Scientist: The design is a nanobody against YhcF, a GntR-family DNA-binding transcriptional regulator from Actinomycetes.

The target sequence is: MNEDAGPIFRQVAAEIENAIVDGSLAEESQAPSSNELAAFHRINPATAAKGLNQLVADGVLTKRRGVGMFVATGAREQLLKRRRGEFADQYVRPLMTEAQKLGISAGELAAMIDDWTNQR

The starting nanobody is: QVQLVESGGGLVQAGGSLRLSCVVSGSLWFLFSKGWYRQAPGKQRELVAAITIGGITKYVDSVKGRFTISKDNAKKTVYLQMNSLKPEDTADYFCNLTATSISRKTVWGQGTQVTVSS

Here is the predicted structure of the unmutated complex.
Amino acid sequence: MNEDAGPIFRQVAAEIENAIVDGSLAEESQAPSSNELAAFHRINPATAAKGLNQLVADGVLTKRRGVGMFVATGAREQLLKRRRGEFADQYVRPLMTEAQKLGISAGELAAMIDDWTNQR
Amino acid sequence: QVQLVESGGGLVQAGGSLRLSCVVSGSLWFLFSKGWYRQAPGKQRELVAAITIGGITKYVDSVKGRFTISKDNAKKTVYLQMNSLKPEDTADYFCNLTATSISRKTVWGQGTQVTVSS
Repeated sequence: MNEDAGPIFRQVAAEIENAIVDGSLAEESQAPSSNELAAFHRINPATAAKGLNQLVADGVLTKRRGVGMFVATGAREQLLKRRRGEFADQYVRPLMTEAQKLGISAGELAAMIDDWTNQR
Repeated sequence: QVQLVESGGGLVQAGGSLRLSCVVSGSLWFLFSKGWYRQAPGKQRELVAAITIGGITKYVDSVKGRFTISKDNAKKTVYLQMNSLKPEDTADYFCNLTATSISRKTVWGQGTQVTVSS
């Protein structure tokens, strides 16, 4: 288990979100059960369930009584919008903070980004 | 619980092409990063290409521009398209699945031999 990435239930939620974002877990398809995730990762089923229930609370999954949890229609777009809204705080702010510590100007950062983009 | 079957290897002349397939059985295909590795006789197994859950691809320098990794989620299949093959590409090719965030579960296939003759 990778405990450095935060609580296990959040990691469960994140991997399901990543699968939805990349399209490998399609909208309206059935998500794995808590028991399947628990067996796969060798974790407590309650921990896996907590991760899945977080996604239900977020509107990413929907619960169909007696059947299971399904990827909500529009979940991929919702996740992309949320991640774009969080991007500045999660990536740009730490980037700019470290750049300040190292004396890297905004112009130098822009050049680094251009260089990376043109090489890909 | 999760099993892999590689296919598509064989004998091919230099400059030729092959497409390797890796069919995945099991319910949790989408939780894995997918990769192809190869091992030539007397050498260590090396990464050839990978595709992450997020869709990012990575290639070893020696195959960039010649090999393409892709996946088909409906068929639960990972592909390696190998073009402009060289004798140096001769190796056993292995499909690999890695679950990366919560557990470091790794699943290997049995391999498929690719032989490139000059």

How does it sit?

Colleague: The structures and binding outcomes are computational estimates, and none has been measured. Numbering is sequential along each chain, not by an antibody scheme. The binder's Leu28, Leu31 and Phe32 in CDR1, with Ala99 and Lys105 in CDR3, gather around target Phe40. Binder Phe30 lies against target Ile16, Ala19, Ser24, Leu25 and Pro32, while binder Ile102 meets target Gln11, Val12 and His41.

Scientist: Taking that as the parent, what does the swap A99Y do?

Colleague: It is predicted to strengthen binding. Alanine touches only target Phe40, whereas tyrosine also reaches target His41 and hydrogen-bonds to Glu15. Its ring and hydroxyl seem to suit this partly aromatic, partly polar patch, although binder Lys71 loses a salt bridge to target Asp22. This variant becomes the parent.

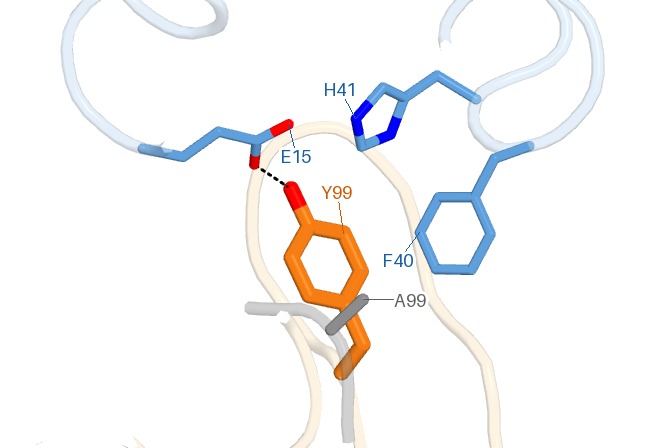
A99Y beside target Glu15, Phe40 and His41, with the old side chain gray, the new one orange and target residues blue. The close-ups each come from a single predicted structure, whose polar contacts are dashed; the text follows the consensus of the predictions, so the two can differ.

Scientist: What about S101F with I102V, both in CDR3?

Colleague: Together they are predicted to weaken binding sharply. In the parent, Ser101 grazes target Asn2 and Gln11, and Ile102 rests against target Ile8, Gln11, Val12 and His41. The variant cannot be placed reliably, so contacts don't reveal which swap matters.

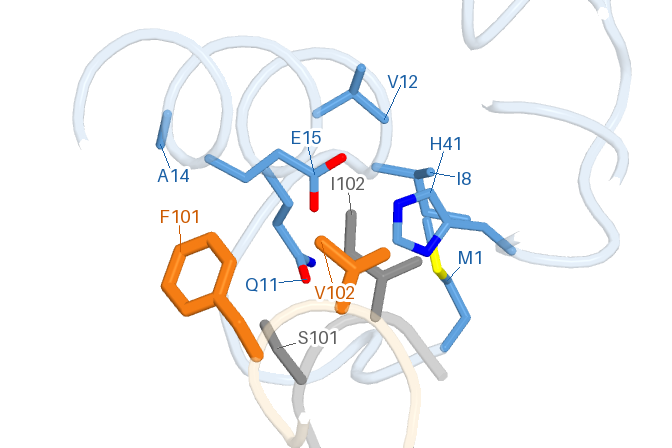
S101F and I102V near target Ile8, Gln11, Val12, Glu15 and His41.

Scientist: And I102V alone?

Colleague: Predicted binding weakens, though less than with the pair. Valine keeps target His41 but loses Ile8, Gln11 and Val12. One carbon smaller, it apparently cannot span both helical patches.

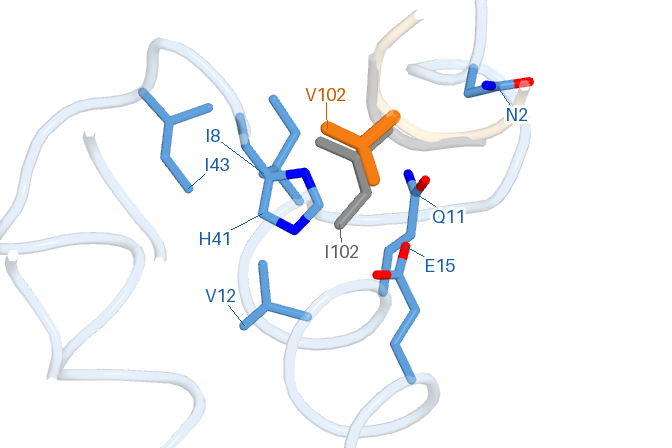
I102V among target Ile8, Gln11, Val12 and His41.

Scientist: How does L28K with K105I fare?

Colleague: It is predicted to weaken binding greatly, and no dependable arrangement emerges. The parent's Leu28 covers target Pro32 and Phe40, while its Lys105 lies along Phe40 and hydrogen-bonds to that residue's backbone. A charge may be unwelcome on the nonpolar patch, and isoleucine's side chain cannot donate a hydrogen bond, but neither effect is isolated.

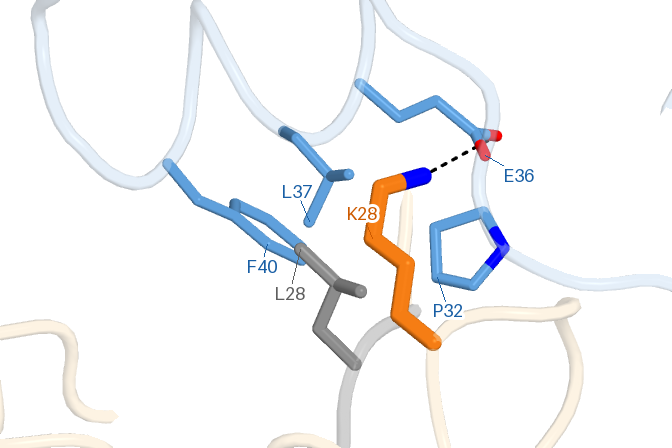
L28K beside target Pro32, Glu36, Leu37 and Phe40.

Scientist: Suppose S27N in CDR1 joins S103Y and K105E in CDR3?

Colleague: That combination is predicted to weaken binding. Asn27 turns a glancing touch on target Glu36 into a backbone hydrogen bond and meets Pro32. Binder Tyr103 retains serine's hydrogen bond to target His41 and adds one to the Phe40 backbone. Binder Glu105 replaces a like-charge pairing with a salt bridge to target Arg42. However, binder Ile102 loses target Val12 and His41, and binder Asn73 leaves target Ser24. Those losses may outweigh the local gains.

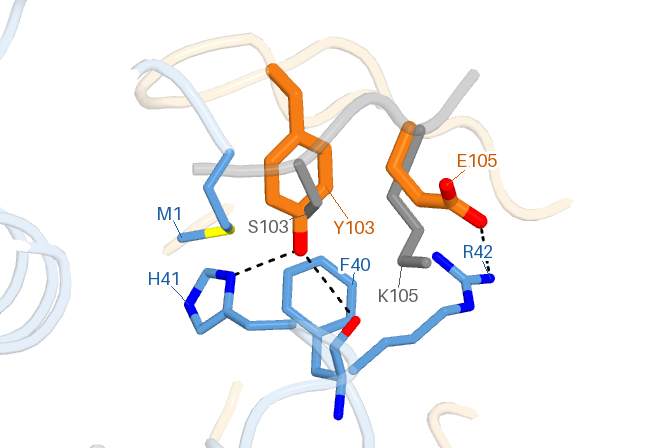
S103Y and K105E with target Met1, Phe40, His41 and Arg42.

Scientist: What happens with L28I, Y99F and I102R?

Colleague: Binding is predicted to weaken severely, with no trustworthy placement to inspect. Phenylalanine lacks the hydroxyl that bonds to target Glu15, arginine brings charge where isoleucine meets target Val12, and L28I changes the branching against target Phe40. Any of these could contribute.

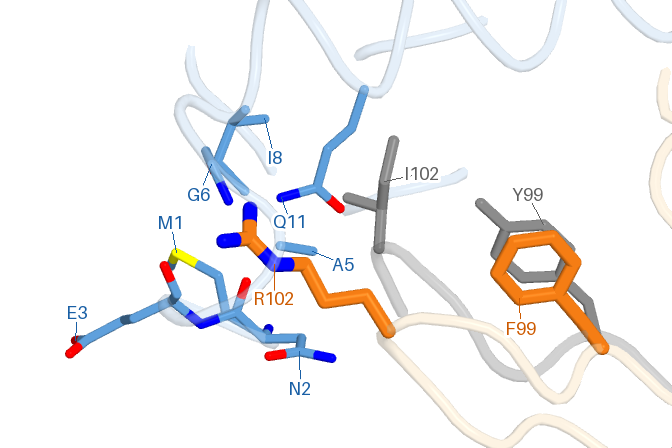
I102R and Y99F laid onto the parent's pose, with target Met1, Asn2, Glu3, Ile8 and Gln11.

Scientist: And L28F together with I53R in CDR2?

Colleague: This pair is predicted to strengthen binding. Phe28 keeps leucine's contacts with target Pro32 and Phe40 and extends to Glu36 and Leu37. Where binder Ile53 only brushes target Asp22, arginine forms a salt bridge. CDR3 also gains contact with target Glu15. Broader packing and charge pairing are both plausible causes, and both swaps carry forward in the new parent.

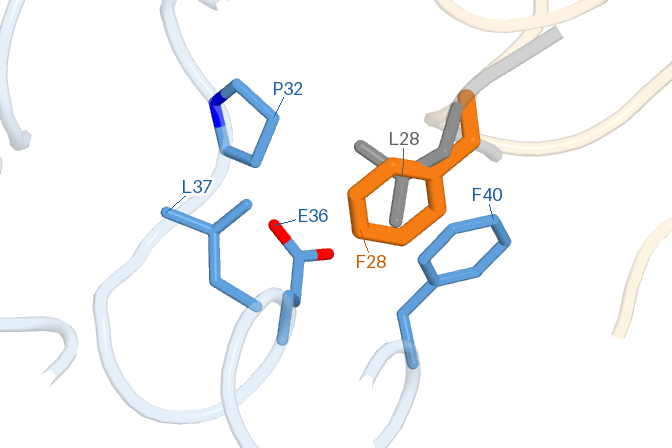
L28F with target Pro32, Glu36, Leu37 and Phe40.

Scientist: What does T100R do?

Colleague: Predicted binding stays about the same. Although this position lies in CDR3, neither threonine nor arginine makes lasting contact with the target. The parent keeps threonine.

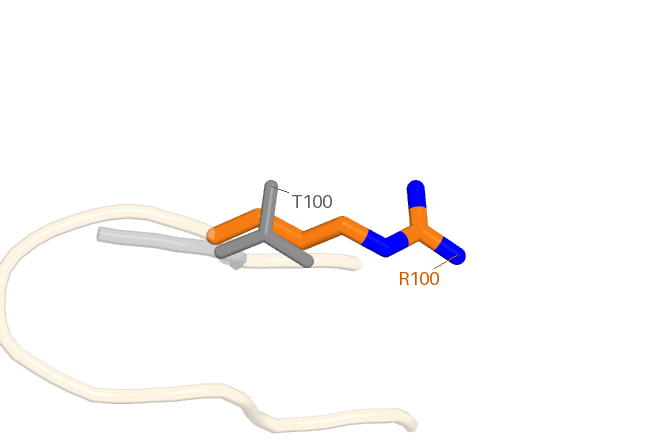
T100R, with no target residue close enough to draw.

Scientist: And S33N, in CDR1?

Colleague: Essentially no change in binding is predicted. Neither side chain engages the target consistently, so the parent stands.

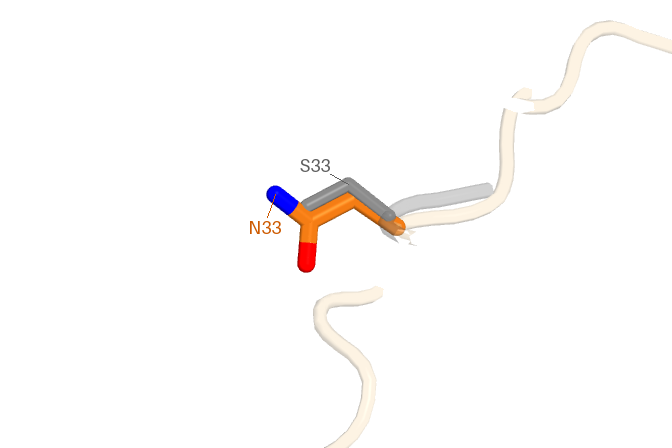
S33N, with no target residue within drawing range.

Scientist: How about F28G with T106E?

Colleague: That variant is predicted to weaken binding substantially. Glycine gives up the ring's packing and merely skims target Phe40. Nearby, binder Ser27 and Leu31 lose their respective contacts with target Glu36 and Glu15, though binder Arg53 gains a salt bridge to Glu15. Position 106 in CDR3 has no stable contact either way, so the missing ring is the likelier cause, though it isn't isolated.

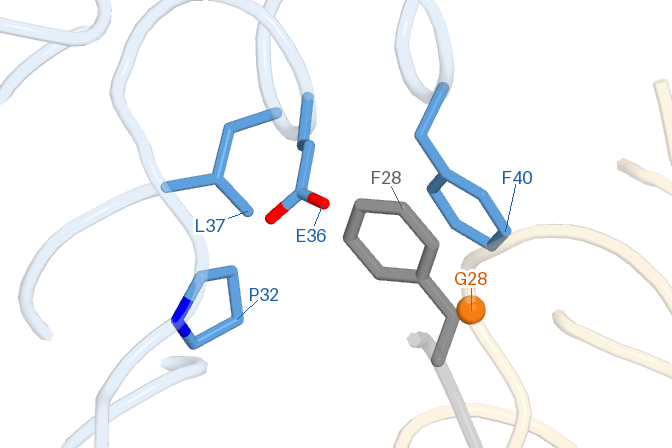
F28G beside target Pro32, Glu36, Leu37 and Phe40.

Scientist: What comes of S103F?

Colleague: It is predicted to weaken binding markedly. Phenylalanine touches target Phe40 and His41 but cannot make serine's hydrogen bond to His41. Binder Lys105 also loses its bond to the target backbone, and binder Tyr99 trades packing on His41 for a hydrogen bond. Since the earlier tyrosine variant also falls behind, a small polar residue seems to fit best.

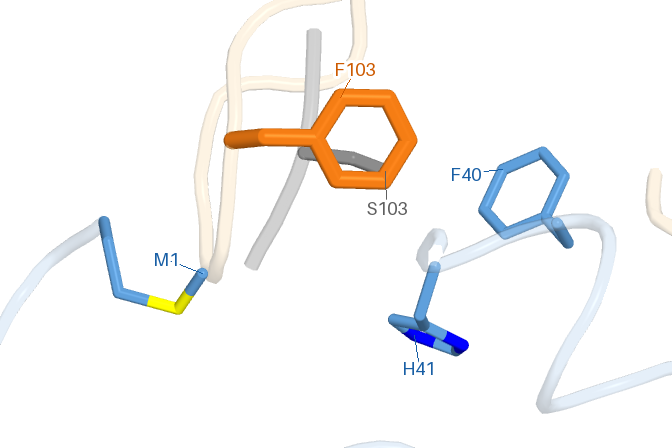
S103F near target Met1, Phe40 and His41.

Scientist: And I102N?

Colleague: Weaker binding is predicted. Isoleucine lies against target Gln11, Val12, Glu15 and His41, while asparagine meets only Met1. The binder's neighboring Ser101 and Ser103 lose their hydrogen bonds too. Together with the valine result, this suggests that both reach and nonpolar character help seat the loop.

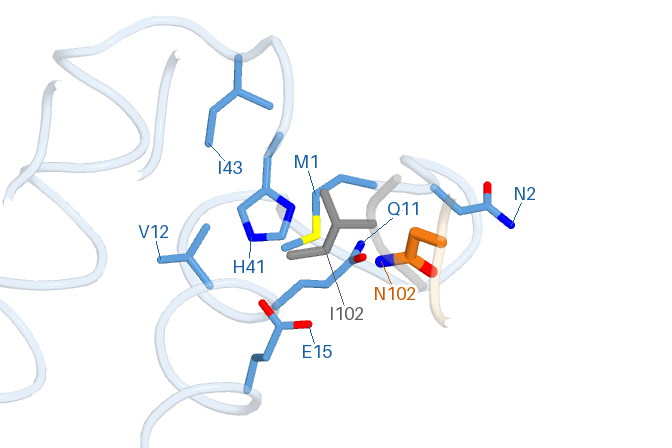
I102N among target Met1, Gln11, Val12, Glu15 and His41.

Scientist: What about F28S by itself?

Colleague: This swap is predicted to weaken binding greatly. Serine still touches target Phe40 but loses Pro32, Glu36 and Leu37. With nothing else changed, this points to the value of a large nonpolar side chain across that patch.

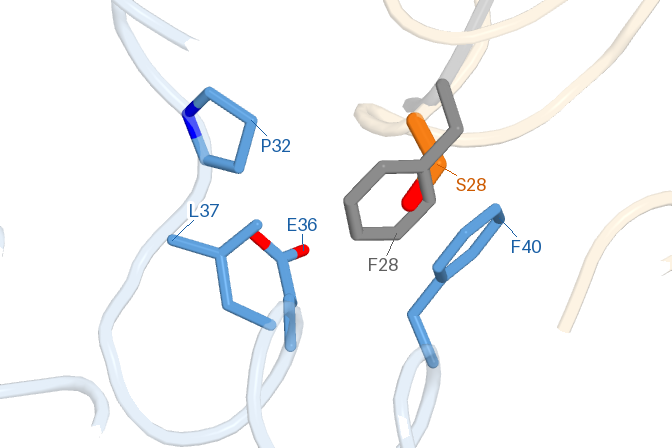
F28S with target Pro32, Glu36, Leu37 and Phe40.

Scientist: How do W29F, I56T and Y99N fare together?

Colleague: They are predicted to weaken binding steeply. Asn99 keeps the hydrogen bond to target Glu15 and contact with Phe40, but loses tyrosine's packing against Glu15 and His41. Binder Ser27 also loses its bond to target Glu36. W29F in CDR1 removes only a faint touch on target Ser24, and position 56 in CDR2 holds no contact before or after. Losing the tyrosine ring is the likeliest explanation.

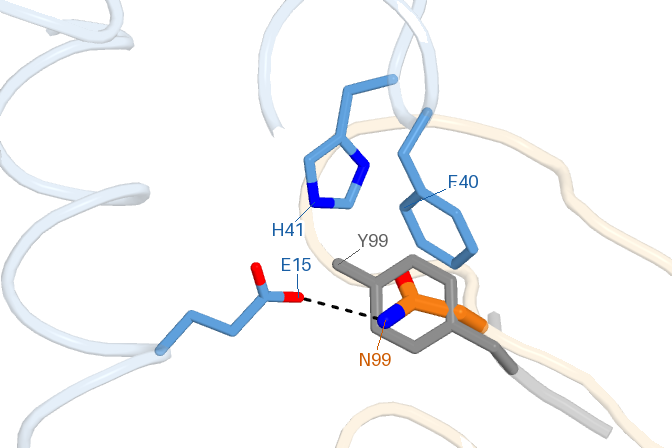
Y99N beside target Glu15, Phe40 and His41.

Scientist: And F28D, Y99N and I102Q?

Colleague: Much weaker binding is predicted, and the nanobody's placement is uncertain. In the parent, these positions cover target Val12, Pro32, Leu37, Phe40 and His41. Polar or charged replacements probably suit that surface poorly, though their separate effects are unknown.

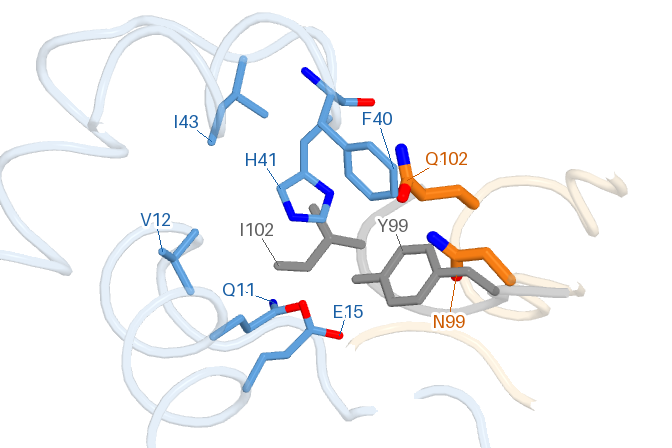
I102Q and Y99N laid onto the parent's pose, with target Gln11, Val12, Glu15, Phe40 and His41.

Scientist: What about W29F and I56T with S101G?

Colleague: This variant is predicted to strengthen binding and becomes the parent. The contacts don't readily explain why. Glycine loses serine's hydrogen bond to target Glu15, binder Ile102 also leaves Glu15, and none of the new residues holds a contact. Elsewhere, the binder's framework Val2 gains target Phe40, and its Ser27 gains target Pro32. Glycine might let CDR3 settle differently, but no swap can take sole credit. W29F and I56T are at least tolerated here, which further implicates Y99N in their earlier variant.

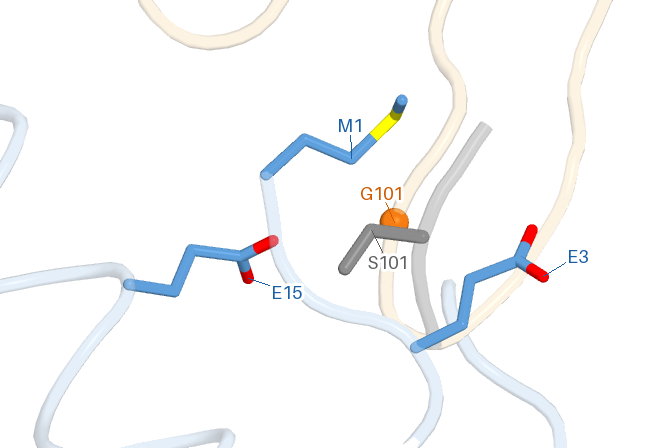
S101G near target Met1, Glu3 and Glu15.

Scientist: Which design is best overall?

Colleague: That one, carrying L28F, W29F, I53R, I56T, A99Y and S101G. Together these are predicted to strengthen binding greatly over the start, with moderate confidence in the modelled interface.

Its sequence is: QVQLVESGGGLVQAGGSLRLSCVVSGSFFFLFSKGWYRQAPGKQRELVAAITRGGTTKYVDSVKGRFTISKDNAKKTVYLQMNSLKPEDTADYFCNLTYTGISRKTVWGQGTQVTVSS

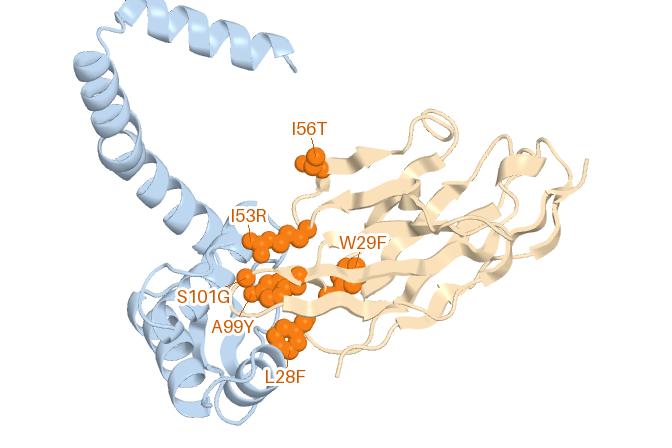
The whole final complex, with the target pale blue, the binder pale orange and side chains that differ from the start as orange spheres.

Scientist: So what does this target want from a binder?

Colleague: The predictions favor nonpolar and aromatic packing around target Phe40 and His41, edged with polar contacts. On the binder, that means phenylalanine at 28 to span target Pro32, Leu37 and Phe40, tyrosine at 99 to combine ring packing with a bond to target Glu15, and isoleucine at 102 to bridge target Val12 and His41. A small serine at 103 suits target His41, and arginine at 53 complements target Asp22, though its benefit isn't isolated. Binder Phe30, Leu31 and Phe32 supply further packing but are never varied, and Lys105 bonds to the target's Phe40 backbone.

The predictions disfavor small or charged residues at 28, losing the ring at 99, shorter or polar residues at 102, and bulky rings at 103. They also suggest that an added hydrogen bond or salt bridge may be a poor trade if the central packing loosens.